# Fitting a minibinder to a luciferase-like protein

The surface this binder covers is made of β-strands, neighbouring helices and connecting loops on a luciferase-like domain-containing protein from the Terrabacteria group. The binder is an 80-residue miniprotein.

Target sequence: MDGRVWGSDAFTPLTWIAARTSTIKLGTAVAQMATRSPTTTAMHALTLDHLSGGRVMLGLGLSGPQVVEGWYGRPFPASPLASTREYVEVVRQVLRREAPVASDGRFHPLPYRGPDGTGLGKPLKPITREHEQDPAR

Starting binder: SNWNEYFGPNPEDGPSQEFLDELADLVRDLNPEAKDESERIILFVYDDDGRLLVEAYLDKDGRVTLNVYDKDGNVTTLIQ

Modelled complex:
């Protein structure tokens, strides 16, 4: 039996550690890109960064086609490094929170523009004010 | 970046030098002059068996460290 996918969630344990520490850096090792859209990853990172007082470092995982297609059920990208570049560009837009998030890339278009979509998607800006008001407690 | 070059974990040699060079360039591009360590992004590459193959990050001196793992978990560190 080749290839296994094991491990706990990348962000949940760090939330626990953030609440019980004050100065150490908290790094995801690893947040798999195949499991989450770039906007979801960025929202987790923002939330943890707020809860930890700015101690979060983002570690992103690139897996091979057996894992991506065999476990996560996503198509493996023809150009994994180019896909990663697009992924991170979206993440950075979310972290900046300056404008609605949009991408016209091949691998991570936002809004979704595939032929099976409704066509009703529009660029959206992150809304994290509720998390920023509460999480330090 | 040619996906055949880094999908072929067939080699007892590990990832090709061309893949490692592209990965290092990507890490640099993802972390342009980050002032805050919390904005620094680290990449982890896994083989088809779910084993860590490469860890790549920008170090405090602005150079990319590539930790390349073999099938037994031994690490070779390359700095670019």
């Amino acid at each position: 039996m080749d290839g296994r996918v094991w491990g706990s969630d990348a962000f949940t344990p760090l939330t626990w550690i953030a609440a019980r520490t004050s100065t150490i850096k908290l790094g995801t090792a690893v947040a798999q890109m195949a499991t989450r859209s770039p906007t979801t990853t960025a929202m987790h990172a923002l939330t943890l960064d707020h809860l930890s007082g700015g101690r979060v470092m983002l570690g992103l995982g690139l897996s091979g086609p057996q894992v991506v297609e065999g476990w996560y059920g996503r198509p493996f990208p023809a150009s994994p490094l180019a896909s990663t570049r697009e992924y991170v560009e979206v993440v950075r837009q979310v972290l900046r929170r300056e404008a609605p998030v949009a991408s016209d890339g091949r691998f991570h278009p936002l809004p979704y523009r595939g032929p099976d979509g409704t066509g009703l998607g529009k660029p959206l800006k992150p809304i994290t004010r509720e998390h920023e008001q509460d999480p330090a407690r | 970046s040619n996906w055949n070059e880094y999908f072929g974990p067939n080699p007892e040699d590990g990832p090709s030098q061309e893949f490692l060079d592209e990965l290092a360039d990507l890490v640099r591009d993802l972390n342009p002059e980050a002032k805050d360590e919390s904005e620094r992004i680290i990449l982890f590459v896994y083989d088809d068996d779910g084993r860590l193959l490469v860890e790549a990050y920008l170090d405090k001196d602005g150079r990319v460290t590539l930790n390349v793992y073999d099938k037994d978990g031994n690490v070779t560190t390359l700095i670019q």

All structures and binding effects here are computed, not measured. Each trial alters the baseline, meaning the best design so far. Substituted residues always belong to the binder, and the residues they contact belong to the target.

## Trial 1

Problem: W3 rests against target P80, F19 lies on L81, E37 grazes K25 and M57, and I42 pairs its backbone with L58 and L60. What do W3E, F19Y, E37T and I42L do together?

Solution: They are predicted to be strongly deleterious. Y19 and L42 preserve the old contacts, but E3 has no stable partner. Binder F44 also loses target A29, and binder D48 its hydrogen bond to Q66. Replacing a large aromatic ring with a charge is a plausible cause, though no substitution is isolated.

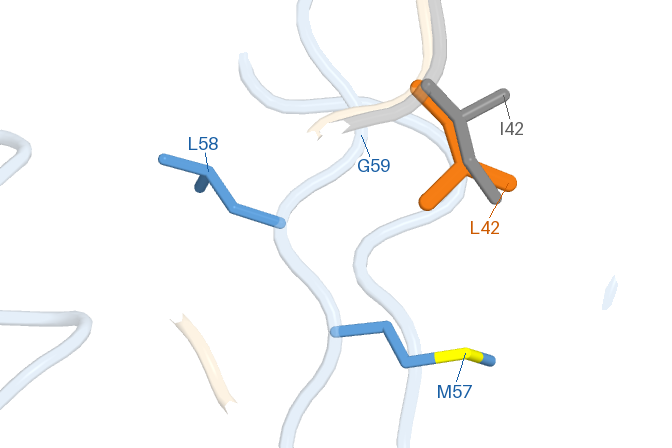
I42L beside target M57, L58 and G59, with the old side chain gray, the new one orange and target residues blue. These views use one predicted model apiece and draw its polar contacts as dashes; the text follows the consensus of the predictions, so the two can differ.

## Trial 2

Problem: Loop residue R40 only brushes target L58. How does the uncharged replacement R40M fare?

Solution: It is predicted to be neutral, and the baseline stays. M40 skims M57 and L58, while binder E37 settles against M57. Position 40 probably contributes little through its side chain.

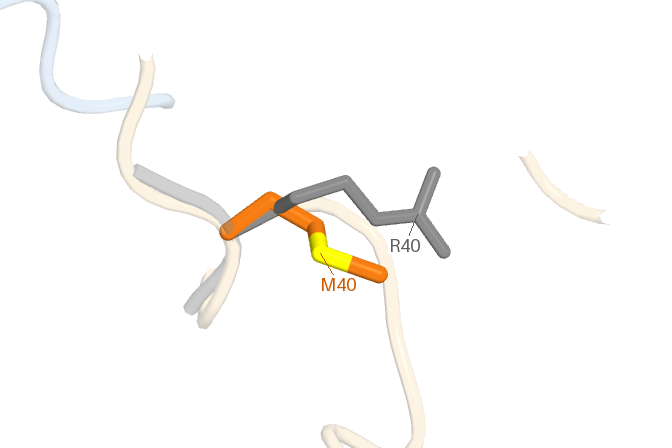
R40M, with no target residue near enough to draw.

## Trial 3

Problem: E22, in the second helix, makes glancing contact with target L81. What follows when E22D shortens it by one carbon?

Solution: E22D is predicted to be beneficial and enters the baseline. D22 still only grazes L81. Elsewhere, binder N2 gains a backbone hydrogen bond with target A78, and binder Y6 leaves P80. The local contacts do not explain the gain, which may be indirect.

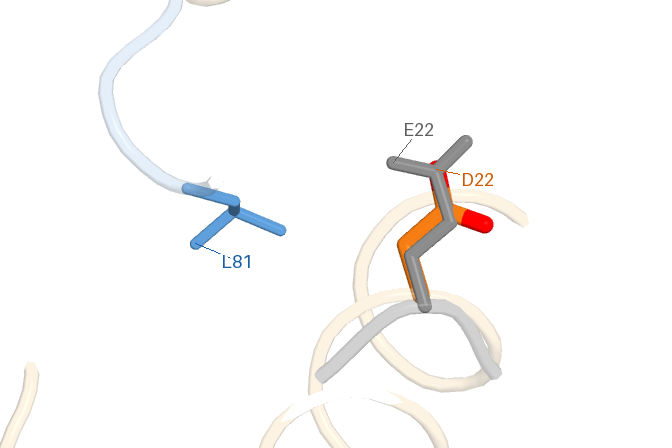
E22D beside target L81.

## Trial 4

Problem: In this baseline, W3 of the first helix lies against target S63, G64, P65 and F76. What is the effect of W3F?

Solution: The variant scores below the baseline. F3 retains G64, P65 and F76 but loses S63, and binder Y6 trades L81 for P80. Tryptophan's larger ring system probably covers this patch more fully.

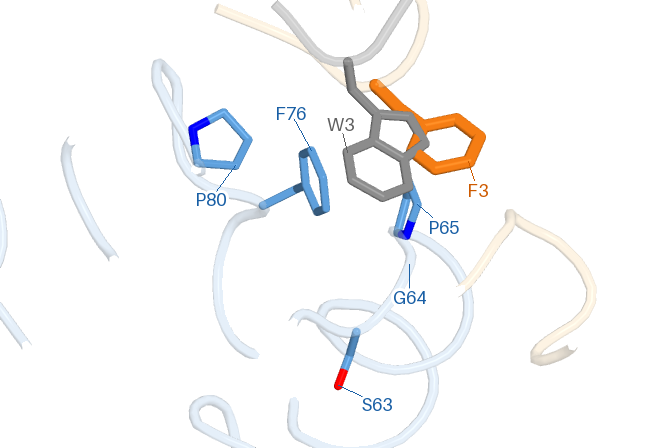
W3F with target S63, G64, P65, F76 and P80.

## Trial 5

Problem: Helical E18 and loop residue K60 have no stable target contacts. Also in loops, N31 hydrogen-bonds to target R92, and S38 brushes K25, G54, V56 and M57. How do E18K, N31Q, S38R and K60D fare together?

Solution: The set is predicted to strengthen binding and is carried forward. R38 lies against target D49 and hydrogen-bonds to the L95 backbone, despite the like charge of target R97 nearby. Q31 bonds to R92 through its backbone, while K18 and D60 stay off the interface. Binder S1 gains a hydrogen bond to the P77 backbone, W3 a contact with P80, and E33 a salt bridge with R96, although binder I41 loses L58 and R92. Arginine's reach may help, but the credit belongs to the group.

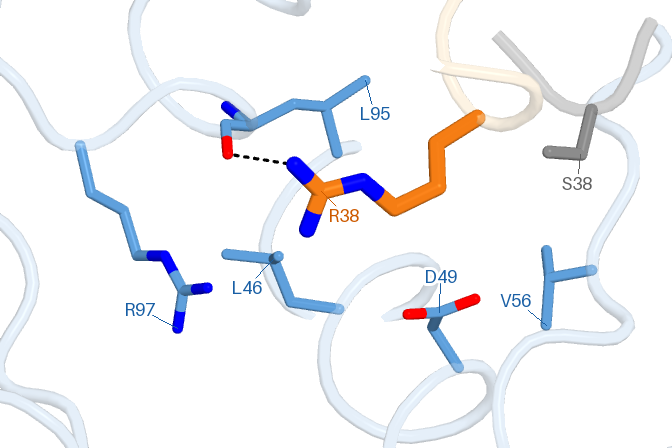
S38R near target L46, D49, V56, L95 and R97, with the old binder overlaid on the new pose.

## Trial 6

Problem: Q31 hydrogen-bonds through its backbone to target R92. What does the nonpolar substitution Q31M do?

Solution: It scores level with the baseline and is not kept. M31 merely grazes R92, and binder E33 exchanges its R96 salt bridge for a backbone hydrogen bond. Binder I42 loses M57, while binder L30 gains R85 and E89. These changes may cancel out.

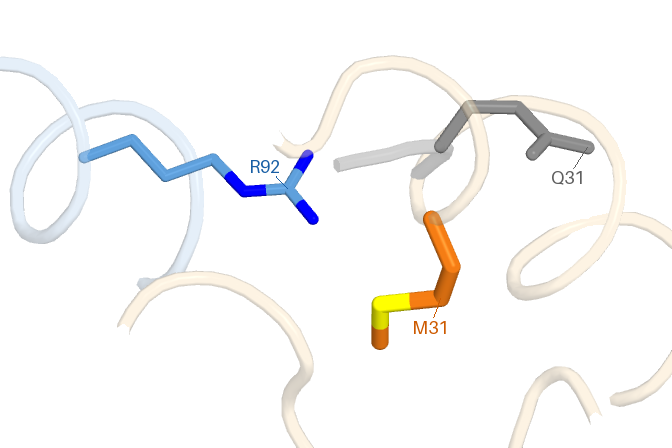
Q31M beside target R92.

## Trial 7

Problem: On the first strand, I42 contacts target M57, L43 contacts L60 and T84, and F44 covers A29, V30 and G59. This stretch of backbone pairs with target L58, L60 and L62. What happens with I42T, L43R and F44E?

Solution: The combination is predicted to be severely damaging. T42 and R43 only skim L60, and E44 keeps just V30 and its backbone bond with L62. Pairing with L58 and L60 disappears. Polar and charged groups are costly to bury on a nonpolar surface, which probably helps pull the strands apart.

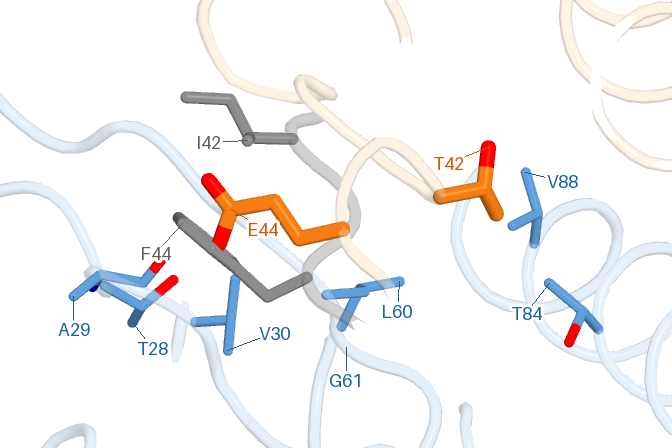
F44E and I42T with target T28, A29, V30, L60, G61, T84 and V88.

## Trial 8

Problem: F44 sits over target A29, V30 and G59 and pairs with L60 and L62. How does F44L alone compare?

Solution: Leucine is predicted to be tolerated, with no gain, so F44 stays. L44 loses A29 but retains V30, G59 and the backbone pairing. Binder I41 gains L58, and binder D48 loses its hydrogen bond to Q66. A sizeable aliphatic side chain apparently serves about as well as the ring.

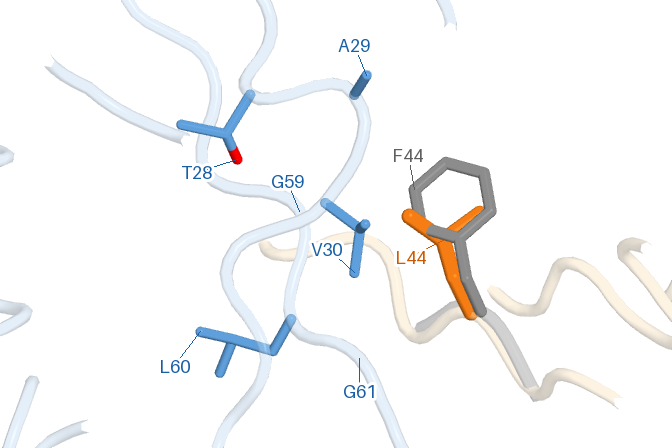
F44L with target T28 to V30 and G59 to G61.

## Trial 9

Problem: W3 contacts target G64, P65, F76 and P80. L26, in the second helix, meets L81, T84 and R85, and F44 covers A29, V30 and G59. What do W3Q, L26D and F44A do?

Solution: They are predicted to weaken binding greatly. Q3 only brushes F76, and binder S1 loses its hold on target F76 to A78. D26 forms a salt bridge with R85 but gives up L81 and T84. A44 keeps its backbone pairing, yet covers only V30. The new charge pair seemingly cannot repay so much lost nonpolar contact.

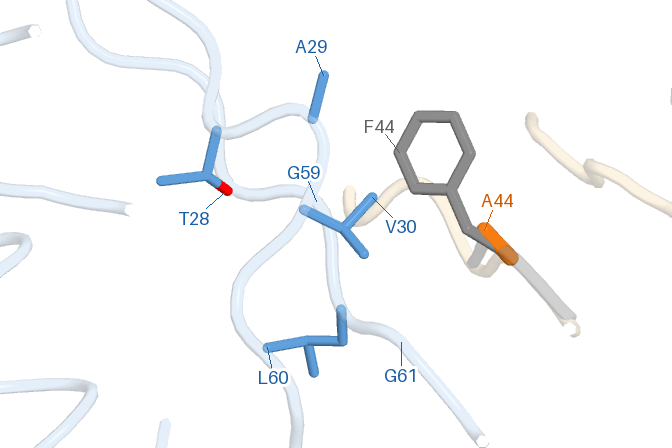
F44A with target T28 to V30 and G59 to G61.

## Trial 10

Problem: W3 and F44 start with the same contacts as in trial 9. In the loops, E39 forms salt bridges with target R92 and R96, and D48 touches Q66 and bonds to its backbone. What comes of W3F, E39D, F44Y and D48I?

Solution: This design scores far below the baseline. D39 preserves the salt bridges, but F3 holds only P65 and F76, Y44 loses A29, and I48 lacks the hydrogen bond. Binder S1 again detaches. W3F, unfavorable alone, probably contributes, though the shares cannot be separated.

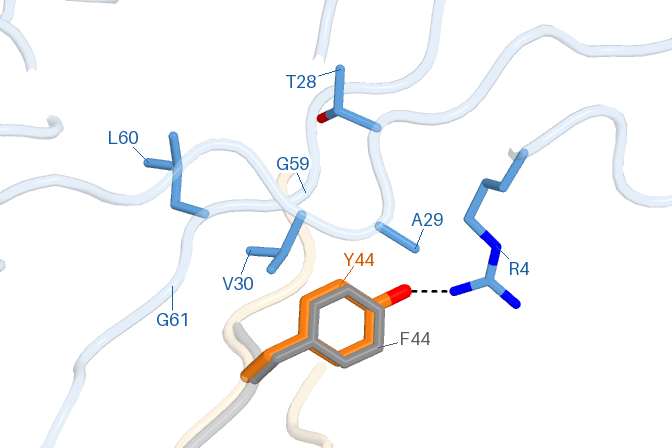
F44Y with target R4, T28 to V30 and G59 to G61.

## Trial 11

Problem: F7 in the first helix and L53 in the second strand have no lasting target contact, while loop residue E33 forms a salt bridge with target R96. How do F7M, E33D and L53A fare?

Solution: The trio is predicted to be advantageous and joins the baseline. None of the new residues holds the target, so the salt bridge is gone. Binder W3 gains L62 and S63 and cedes P80 to binder Y6, while binder I41 loses L60 and binder D48 its bond to Q66. Smaller side chains may let the first helix reseat, but direct contacts do not explain the improvement.

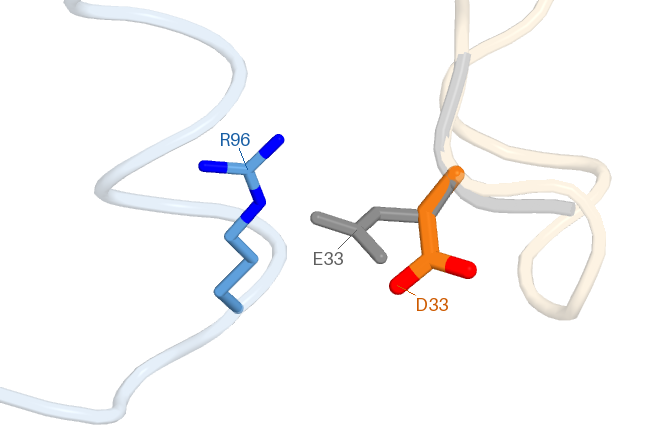
E33D beside target R96.

## Trial 12

Problem: G50 sits in a loop without a stable target partner. What does adding a side chain through G50L do?

Solution: The effect is predicted to be neutral, and glycine remains. L50 grazes target R4, V5, W6 and V67, contacts that are probably too light to matter.

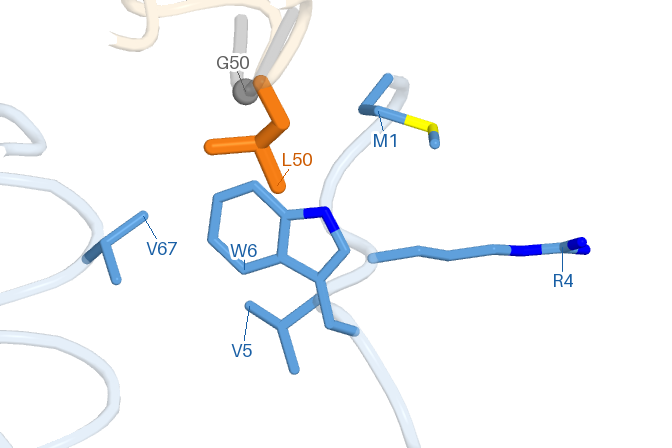
G50L with target M1, R4, V5, W6 and V67.

## Trial 13

Problem: W3 now spans target L62 to P65 and F76, and Y6 rests on P80 and L81. E39 engages R92 and R96, and F44 covers A29, V30 and G59. What results from W3F, Y6L, E39D and F44Y?

Solution: Together they are predicted to be highly deleterious. D39 and Y44 preserve their positions' contacts. F3, however, loses L62 and S63, L6 has no stable partner, and binder S1 lets go. This suggests that shrinking the first helix's aromatic residues is the main cost.

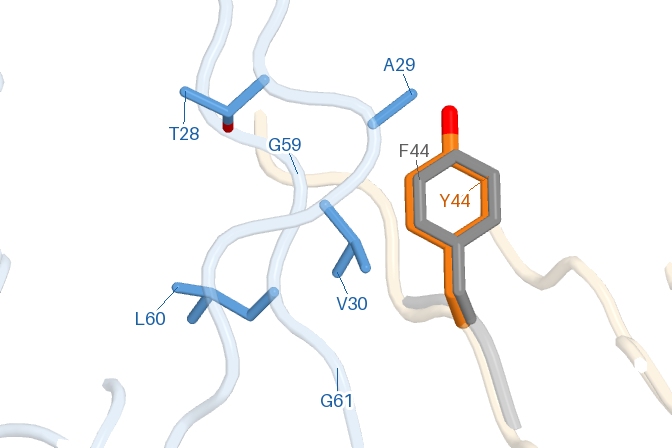
F44Y beside target T28 to V30 and G59 to G61.

## Trial 14

Problem: F19, in the second helix, leans on target L81. What is the effect of adding a hydroxyl with F19Y?

Solution: F19Y is predicted to weaken binding. Y19 still meets L81, and binder L43 gains L62, but binder S1 loses F76, P77 and A78. The hydroxyl may suit these nonpolar surroundings poorly and shift the binder's N-terminus indirectly.

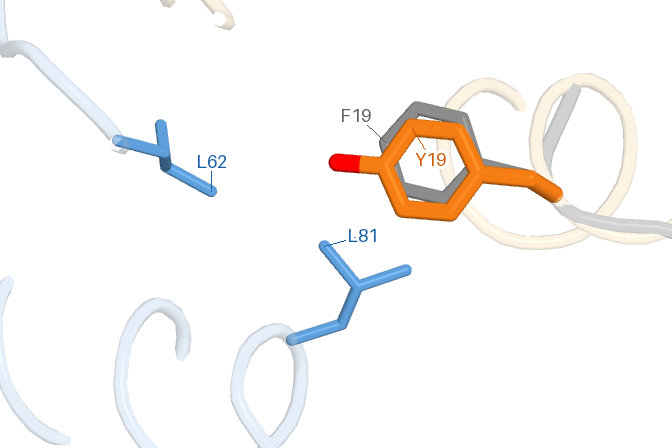
F19Y with target L62 and L81.

## Trial 15

Problem: S1 touches target F76 and A78 and bonds to the P77 backbone. W3 spans L62 to P65 and F76, and R40 brushes M57 and L58. How do S1P, W3N and R40F compare with the baseline?

Solution: The variant scores far below it. Neither P1 nor N3 keeps a stable contact, and binder N2 loses its bond with A78. F40 gains a backbone bond with L58, apparently too little to offset the loosened N-terminus.

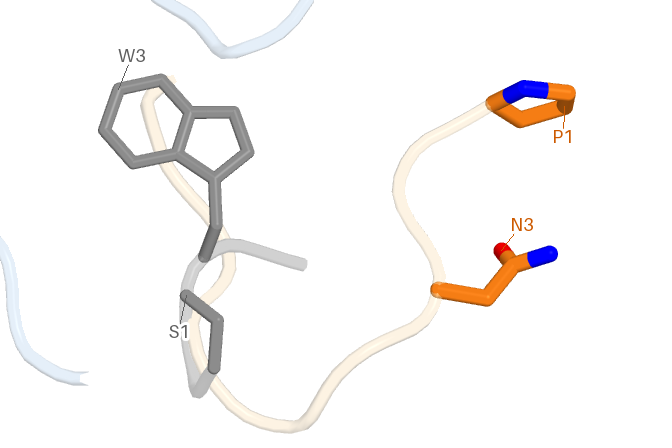
W3N and S1P, with the old binder overlaid on the new pose and no target residue near enough to draw.

## Trial 16

Problem: D22 grazes target L81, and D29, in the same helix, forms a salt bridge with R85. R38 lies against D49 and L95 and bonds to the L95 backbone. What do D22M, D29S and R38H do?

Solution: They are predicted to be very damaging. M22 gains firmer contact with L81, but S29 offers R85 only a hydrogen bond, and H38 merely skims D49, G54 and V56. Binder S1 and N2 also lose hydrogen bonds to the target. Reduced charge and reach at positions 29 and 38 may be responsible, as may the removal of the favorable D22.

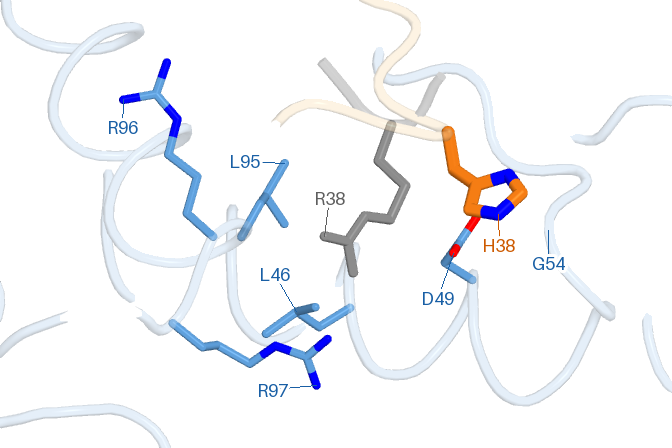
R38H with target L46, D49, G54 and L95 to R97.

## What the target wants

The best design comes from trial 11 and scores far above the start, with a confidently predicted interface. It carries F7M, E18K, E22D, N31Q, E33D, S38R, L53A and K60D.

Final binder: SNWNEYMGPNPEDGPSQKFLDDLADLVRDLQPDAKDERERIILFVYDDDGRLAVEAYLDDDGRVTLNVYDKDGNVTTLIQ

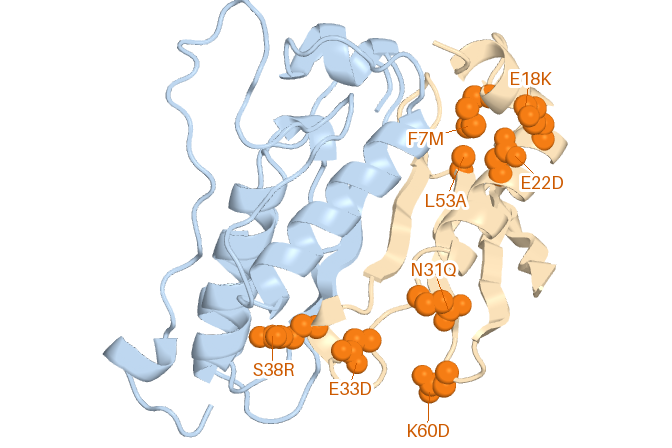
The final complex, with the target pale blue, the binder pale orange and side chains that differ from the start as orange spheres.

The predictions favor a hydrophobic binder strand, I41 to Y46, whose backbone pairs with target L58, L60 and L62. Position 44 accepts phenylalanine or leucine. They also favor tryptophan at position 3, over target L62 to P65 and F76, and phenylalanine at 19, against L81. Aspartate is preferred to glutamate at 22, for unclear reasons.

Grouped substitutions give less certain support to binder S1 beside target F76 to A78, aromatic Y6 on P80 and L81, and nonpolar L26 on L81 and T84. The same holds for acidic D29 opposite R85 and the long R38 reaching D49 and L95. Either acid at binder position 39 keeps contact with R92 and R96.

The predictions argue against shrinking W3, adding a hydroxyl to F19, or making binder positions 42 to 44 polar and charged.